Scientist: The target is the transcriptional antiterminator Rof, from a Gammaproteobacteria bacterium.

Target sequence: MTDYVPIDCDQHSVLELLAMRRVPVTLEGVDEQGEACRLQGVVCDVVTRDGGEYLVLACADRRISTRLDRISVLLGGHDDVLWRQKNGNHD

Starting minibinder: KSDLQMLIEYQASKIENGEPVSDSRIAQSIHLLAAMAAQPSPTKGQITAMKRLIKALLKVSGMSEDELMAEIEKRIAELRAAREAAQ

Predicted complex (target, then binder):
Amino acid sequence: MTDYVPIDCDQHSVLELLAMRRVPVTLEGVDEQGEACRLQGVVCDVVTRDGGEYLVLACADRRISTRLDRISVLLGGHDDVLWRQKNGNHD
Amino acid sequence: KSDLQMLIEYQASKIENGEPVSDSRIAQSIHLLAAMAAQPSPTKGQITAMKRLIKALLKVSGMSEDELMAEIEKRIAELRAAREAAQ
């Protein structure tokens, strides 16, 4: 059993819209070790695998997947907040 | 075209293209159908998108049409309850 719990459906929908629109973002969150991470890329897809859901970013010549519950914020141009994690009401 | 119609078409495309379909994808699809059903005066394109997603779900979910409709109605009630609790 994985420790992934699905995020809110409305939050999920925003991510899928970003993917359909190929929006460039800066992703801030944590990696699998709990360390802060920051990625810059274009939102390409939202996929399901391994008991989790992942946001796929095209970063330079690679695609990097980040599990949805590990994403804290997605920023657009001029650091506009496009999406912010709402799961975890103890922020 | 509305964001909701685009989202419904996105779910349908994922399922139709044979990508792995999780319980989360099914739940998201039911949520979007419920949100669309709550809108007044749906367009012909919106009705078509809903029928497309319903057809796709019936092929992969193992649910009967009656079971799927019941799940959508349950989700509509949950959305209404959540809205009232937030007021």

Colleague: All structures and outcomes here are model predictions, not experimental results.

Scientist: Is binding enhanced by p.Asp3Asn + p.Leu7Gln in the binder?

Colleague: No, it is predicted to be greatly diminished. Asp3 forms a salt bridge with Rof's Arg21, and Leu7 rests against Rof's Ser13, Leu17 and Met20. The variant has no reliable pose, perhaps because it loses a charge pair and puts a polar amide on a greasy patch.

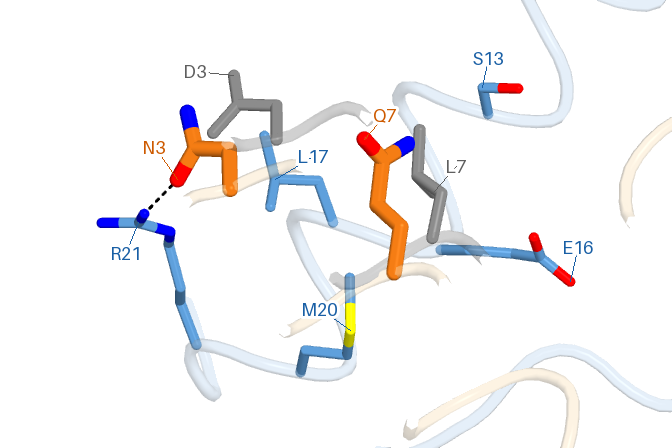
Binder mutations p.Asp3Asn + p.Leu7Gln near Rof's Leu17, Met20 and Arg21, with old side chains gray, new ones orange and target residues blue. Only one of the repeated predictions is pictured each time, with dashes for its possible hydrogen bonds; the text goes by what most predictions agree on, which may be fewer bonds.

Scientist: Should p.Ser24Met + p.Arg25Leu go into affinity maturation?

Colleague: No; it seems to undermine predicted binding. Ser24 touches Rof's Pro6, while methionine also reaches Tyr4, Thr48, Gly51 and Glu53. But Leu25 loses arginine's salt bridge to Rof's Glu16, and the binder's Lys14 switches to that acid from Asp45. The disrupted polar network may outweigh the added packing.

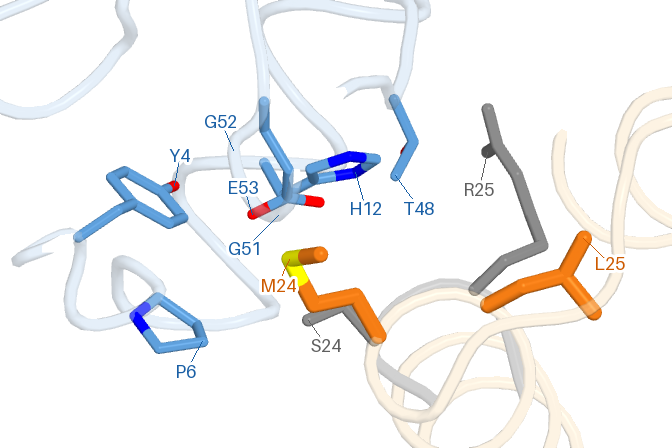
p.Ser24Met + p.Arg25Leu near Rof's Tyr4, Pro6 and Glu53.

Scientist: What would you expect p.Lys14Ser + p.Arg25Pro to do to binding?

Colleague: Probably weaken it severely. Lys14, in the first helix, pairs with Rof's Asp45 and hydrogen-bonds to its Val46 backbone. Two salt bridges go, proline may strain the second helix, and the model cannot place the binder confidently.

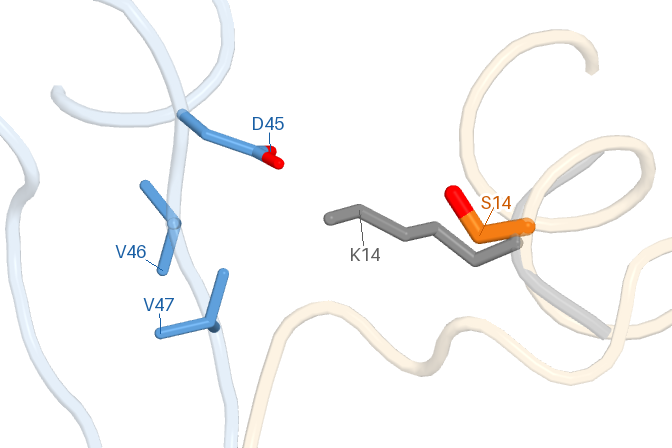
p.Lys14Ser on the incumbent's pose, beside Rof's Asp45 and Val46.

Scientist: Does p.Leu7Val + p.Pro20Arg enhance binding?

Colleague: No, predicted binding falls sharply, with no dependable pose. Valine may be too short to cover Rof's Leu17 and Met20. The binder's Pro20 only grazes Rof's Thr48, but could be shaping its own loop.

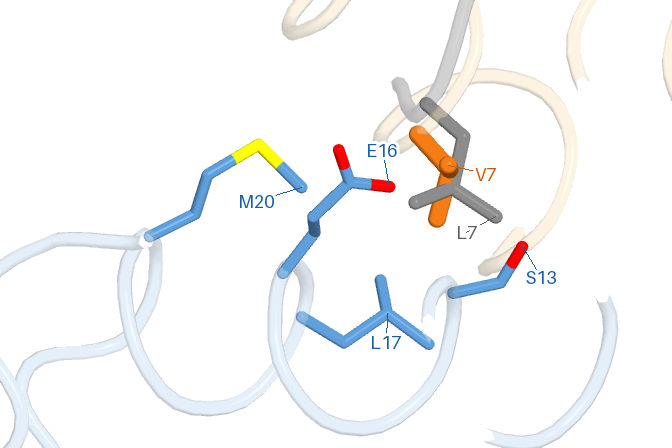
p.Leu7Val facing Rof's Ser13, Leu17 and Met20.

Scientist: Should p.Leu7Phe + p.Tyr10Leu go forward?

Colleague: No; it seems to undermine modelled binding badly. Tyr10 lies against Rof's Glu16 and Met20 and hydrogen-bonds to Asp45 and the Val46 backbone. Leucine lacks that hydroxyl, and phenylalanine may crowd position 7, though no credible pose emerges to check.

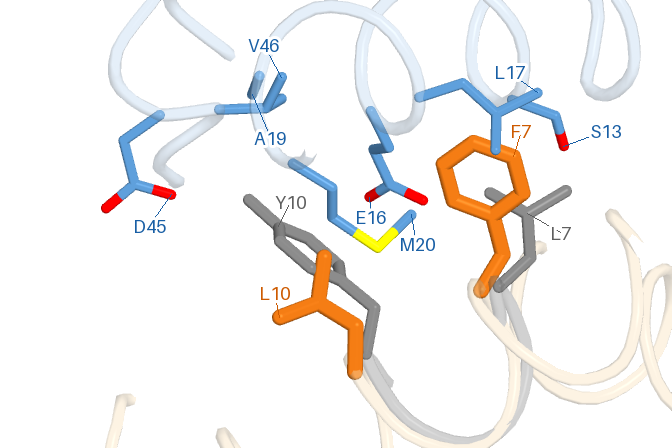
p.Leu7Phe + p.Tyr10Leu on the incumbent's pose, near Rof's Leu17, Met20 and Asp45.

Scientist: What do you expect from p.Lys14Phe + p.Arg75Phe?

Colleague: Probably much weaker binding, and the placement becomes uncertain. Arg75, in the fourth helix, has no stable contact with Rof. Losing Lys14's charge beside Rof's Asp45 is the likelier cause, although an effect on the binder's fold remains possible.

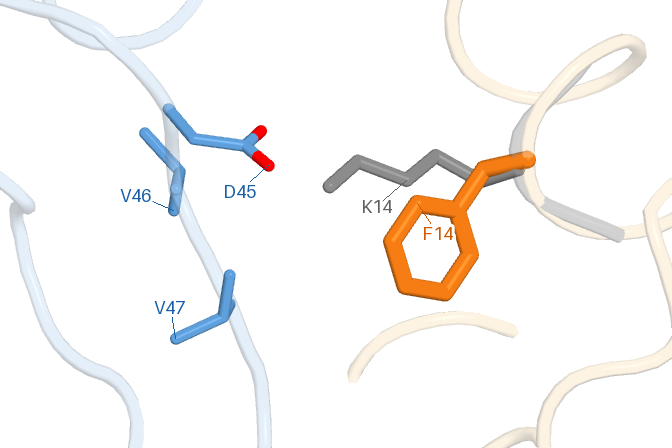
p.Lys14Phe on the incumbent's pose, beside Rof's Asp45 and Val46.

Scientist: Is binding enhanced by p.Leu7Ile + p.Arg25Gln?

Colleague: No, it is predicted to drop steeply, without a trustworthy pose. Isoleucine branches closer to the backbone and may fit Rof's helix less well. Glutamine can hydrogen-bond but cannot replace the salt bridge to Rof's Glu16.

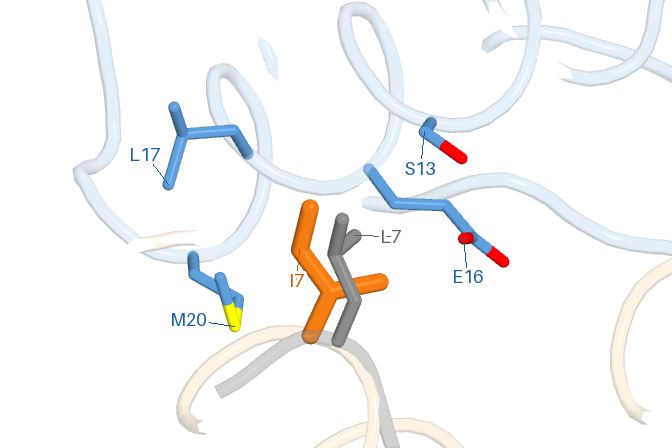
p.Leu7Ile facing Rof's Ser13, Leu17 and Met20.

Scientist: Should p.Met6Val + p.Gln28Tyr go into the maturation round?

Colleague: Yes; it seems to boost predicted binding, and becomes the incumbent. Val6 still touches Rof's Met20. Gln28, in the second helix, contacts Rof's Cys9, His12 and Ser13; tyrosine spreads across these and Glu16, keeping the hydrogen bond to Ser13 but not to the Cys9 backbone. Arg25 gains a salt bridge to Rof's Glu53, while Leu7, Tyr10 and His31 lose some contacts. The broad ring plausibly helps, but neither mutation is tested alone.

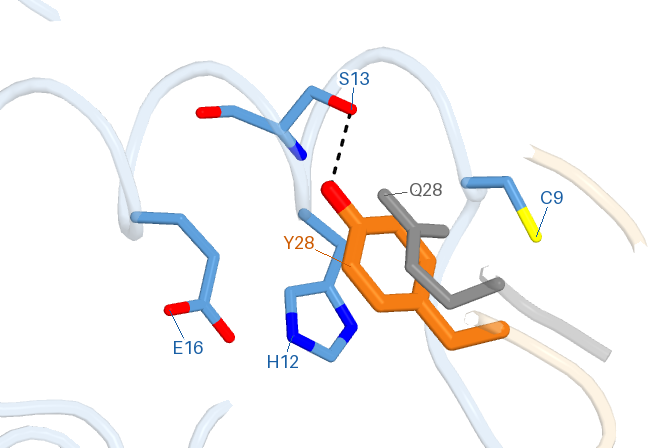
p.Gln28Tyr against Rof's Cys9, His12, Ser13 and Glu16.

Scientist: What would p.Arg25Lys + p.Tyr28Phe do to binding strength?

Colleague: Probably weaken it greatly; no convincing pose remains. Arg25 now bridges Rof's Glu16 and Glu53 and hydrogen-bonds to Thr48 and the Val46 backbone. Lysine keeps the charge but may not serve so many partners, and phenylalanine lacks the hydroxyl for bonding to Rof's Ser13.

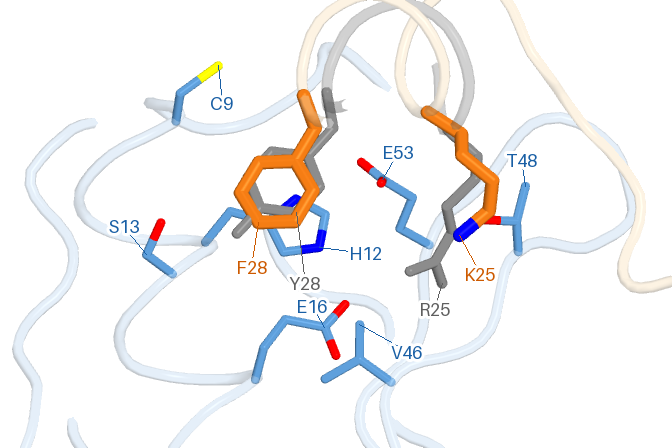
p.Arg25Lys + p.Tyr28Phe near Rof's Ser13, Glu16 and Glu53.

Scientist: Does p.Tyr28His + p.Leu32Pro enhance binding?

Colleague: No, modelled binding is far poorer and the pose unresolved. Histidine offers Rof's helix a smaller ring. Leu32 merely brushes Rof's Ser13, but proline there could break the binder's second helix.

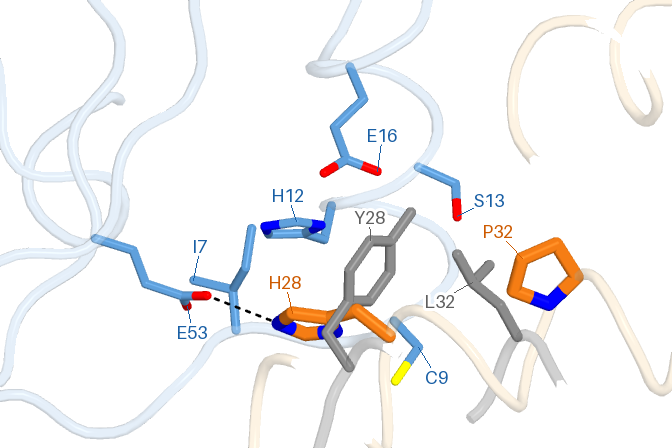
p.Tyr28His + p.Leu32Pro near Rof's Cys9, His12 and Ser13.

Scientist: Should p.Asp23Pro + p.Ser24Ile be taken forward?

Colleague: Yes; predicted binding improves, making this the incumbent. Ser24's hydrogen bond to Rof's Glu53 gives way to isoleucine packing against Tyr4, Thr48, Gly52 and Glu53, although Arg25 loses its Glu53 bridge. Position 23 makes no lasting contact either way, but proline often suits the start of a helix. Both packing and stiffening could contribute.

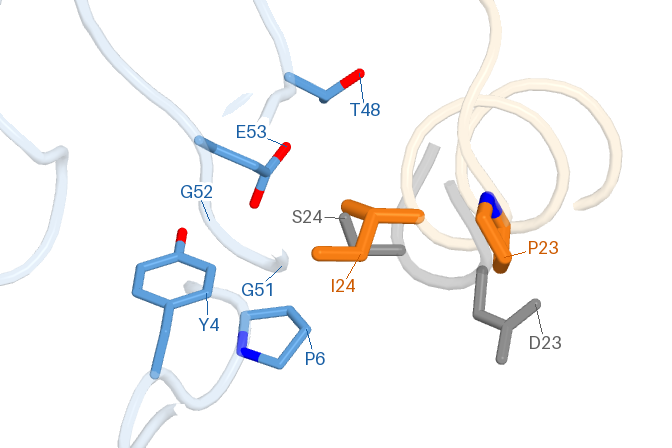
p.Asp23Pro + p.Ser24Ile near Rof's Tyr4, Thr48, Gly52 and Glu53.

Scientist: What do you expect of p.Leu7Ile + p.Lys14Leu?

Colleague: Probably a large loss of binding, with no settled pose. The side chain against Rof's Ser13 and Leu17 changes shape, and Rof's Asp45 loses its charged partner. Isoleucine again has company, so its own cost is unknown.

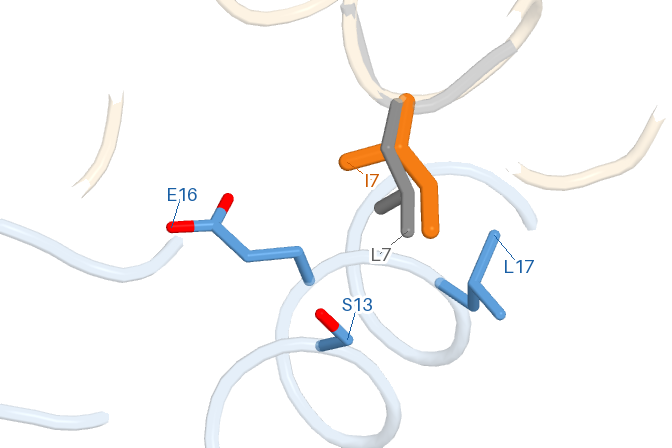
p.Leu7Ile on the incumbent's pose, facing Rof's Ser13, Glu16 and Leu17.

Scientist: Is binding enhanced by p.Tyr10Asn + p.Lys14His?

Colleague: No, it is predicted to be much diminished, and the docking is unreliable. Asparagine probably cannot cover Rof's Met20 as tyrosine does. Histidine, short and mostly neutral, is an unlikely partner for Rof's Asp45.

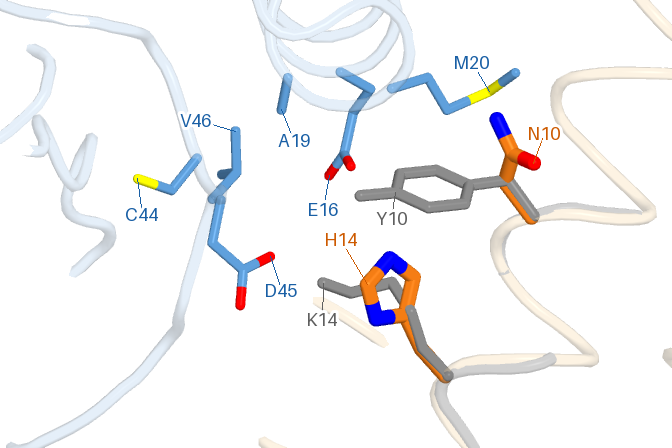
p.Tyr10Asn + p.Lys14His on the incumbent's pose, near Rof's Met20 and Asp45.

Scientist: Should p.Val6Met + p.Ile24Leu go into maturation?

Colleague: Yes; it seems to boost computed binding, and takes over as incumbent. Leu24 keeps Rof's Tyr4, Gly52 and Glu53, trading Thr48 for Gly51, and Leu7 regains Rof's Met20. The restored Met6 only skims Rof's Met20 and Arg21. Leucine may fit the glycine-rich turn better, and both new residues favor helices, so the cause is uncertain.

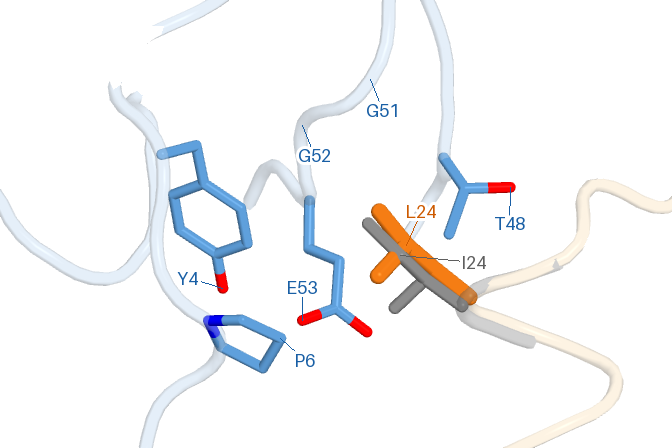
p.Ile24Leu near Rof's Tyr4, Gly51, Gly52 and Glu53.

Scientist: What would p.Ser22Thr + p.Tyr28Leu do?

Colleague: Probably weaken binding greatly, leaving no clear pose. Ser22, in the loop, hydrogen-bonds to Rof's Thr48; threonine keeps a hydroxyl but adds bulk. Leu28 lacks both the ring that lies across Rof's His12 and Glu16 and the hydroxyl for Ser13.

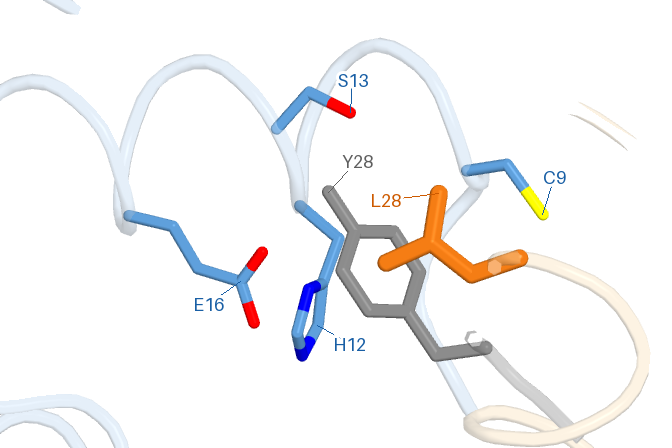
p.Tyr28Leu facing Rof's His12, Ser13 and Glu16.

Scientist: Does p.Lys14Met + p.Ser22Asp enhance binding?

Colleague: No, predicted binding is far weaker, and the model finds no firm placement. Methionine has similar length to lysine but no charge for Rof's Asp45. Aspartate replaces the serine bonded to Rof's Thr48 and may be repelled by this acidic surface.

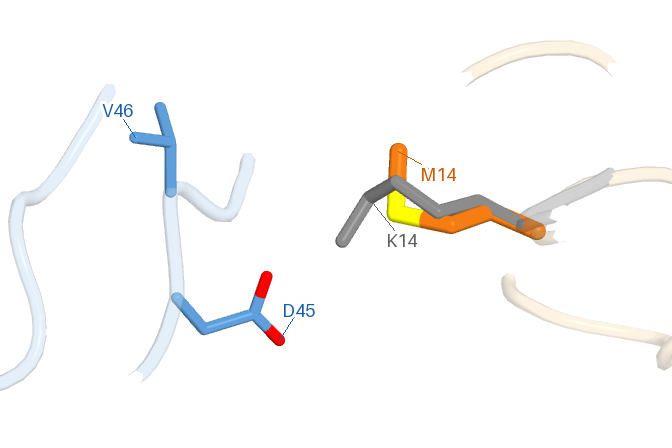
p.Lys14Met on the incumbent's pose, beside Rof's Asp45 and Val46.

Scientist: Which design is best overall?

Colleague: The incumbent, which carries p.Asp23Pro + p.Ser24Leu + p.Gln28Tyr relative to the start. It is predicted to bind far better, with a confidently modelled interface.

Final sequence: KSDLQMLIEYQASKIENGEPVSPLRIAYSIHLLAAMAAQPSPTKGQITAMKRLIKALLKVSGMSEDELMAEIEKRIAELRAAREAAQ

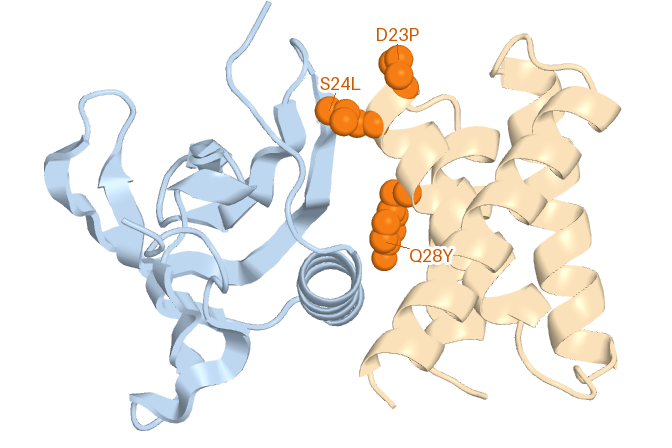
The final complex, with Rof pale blue, the binder pale orange and side chains differing from the start as orange spheres.

Scientist: What does Rof want from a binder?

Colleague: The predictions favor Leu7 and Tyr10 covering Rof's hydrophobic patch at Leu17 and Met20, with complementary charges around it: Asp3 for Rof's Arg21, Lys14 for Asp45 and Arg25 for Glu16. They also favor Tyr28 lying across Rof's helix and bonding to Ser13, a hydrophobic residue such as leucine at 24 against Rof's Tyr4 and glycine turn, and Ser22 bonding to Thr48. Proline is accommodated at 23, where the second helix begins.

They disfavor removing those positive charges, putting proline further into that helix, or replacing Leu7, Tyr10, Arg25 or Tyr28, even conservatively in the cases tried. Every step pairs two mutations, so these preferences for individual residues remain inferences.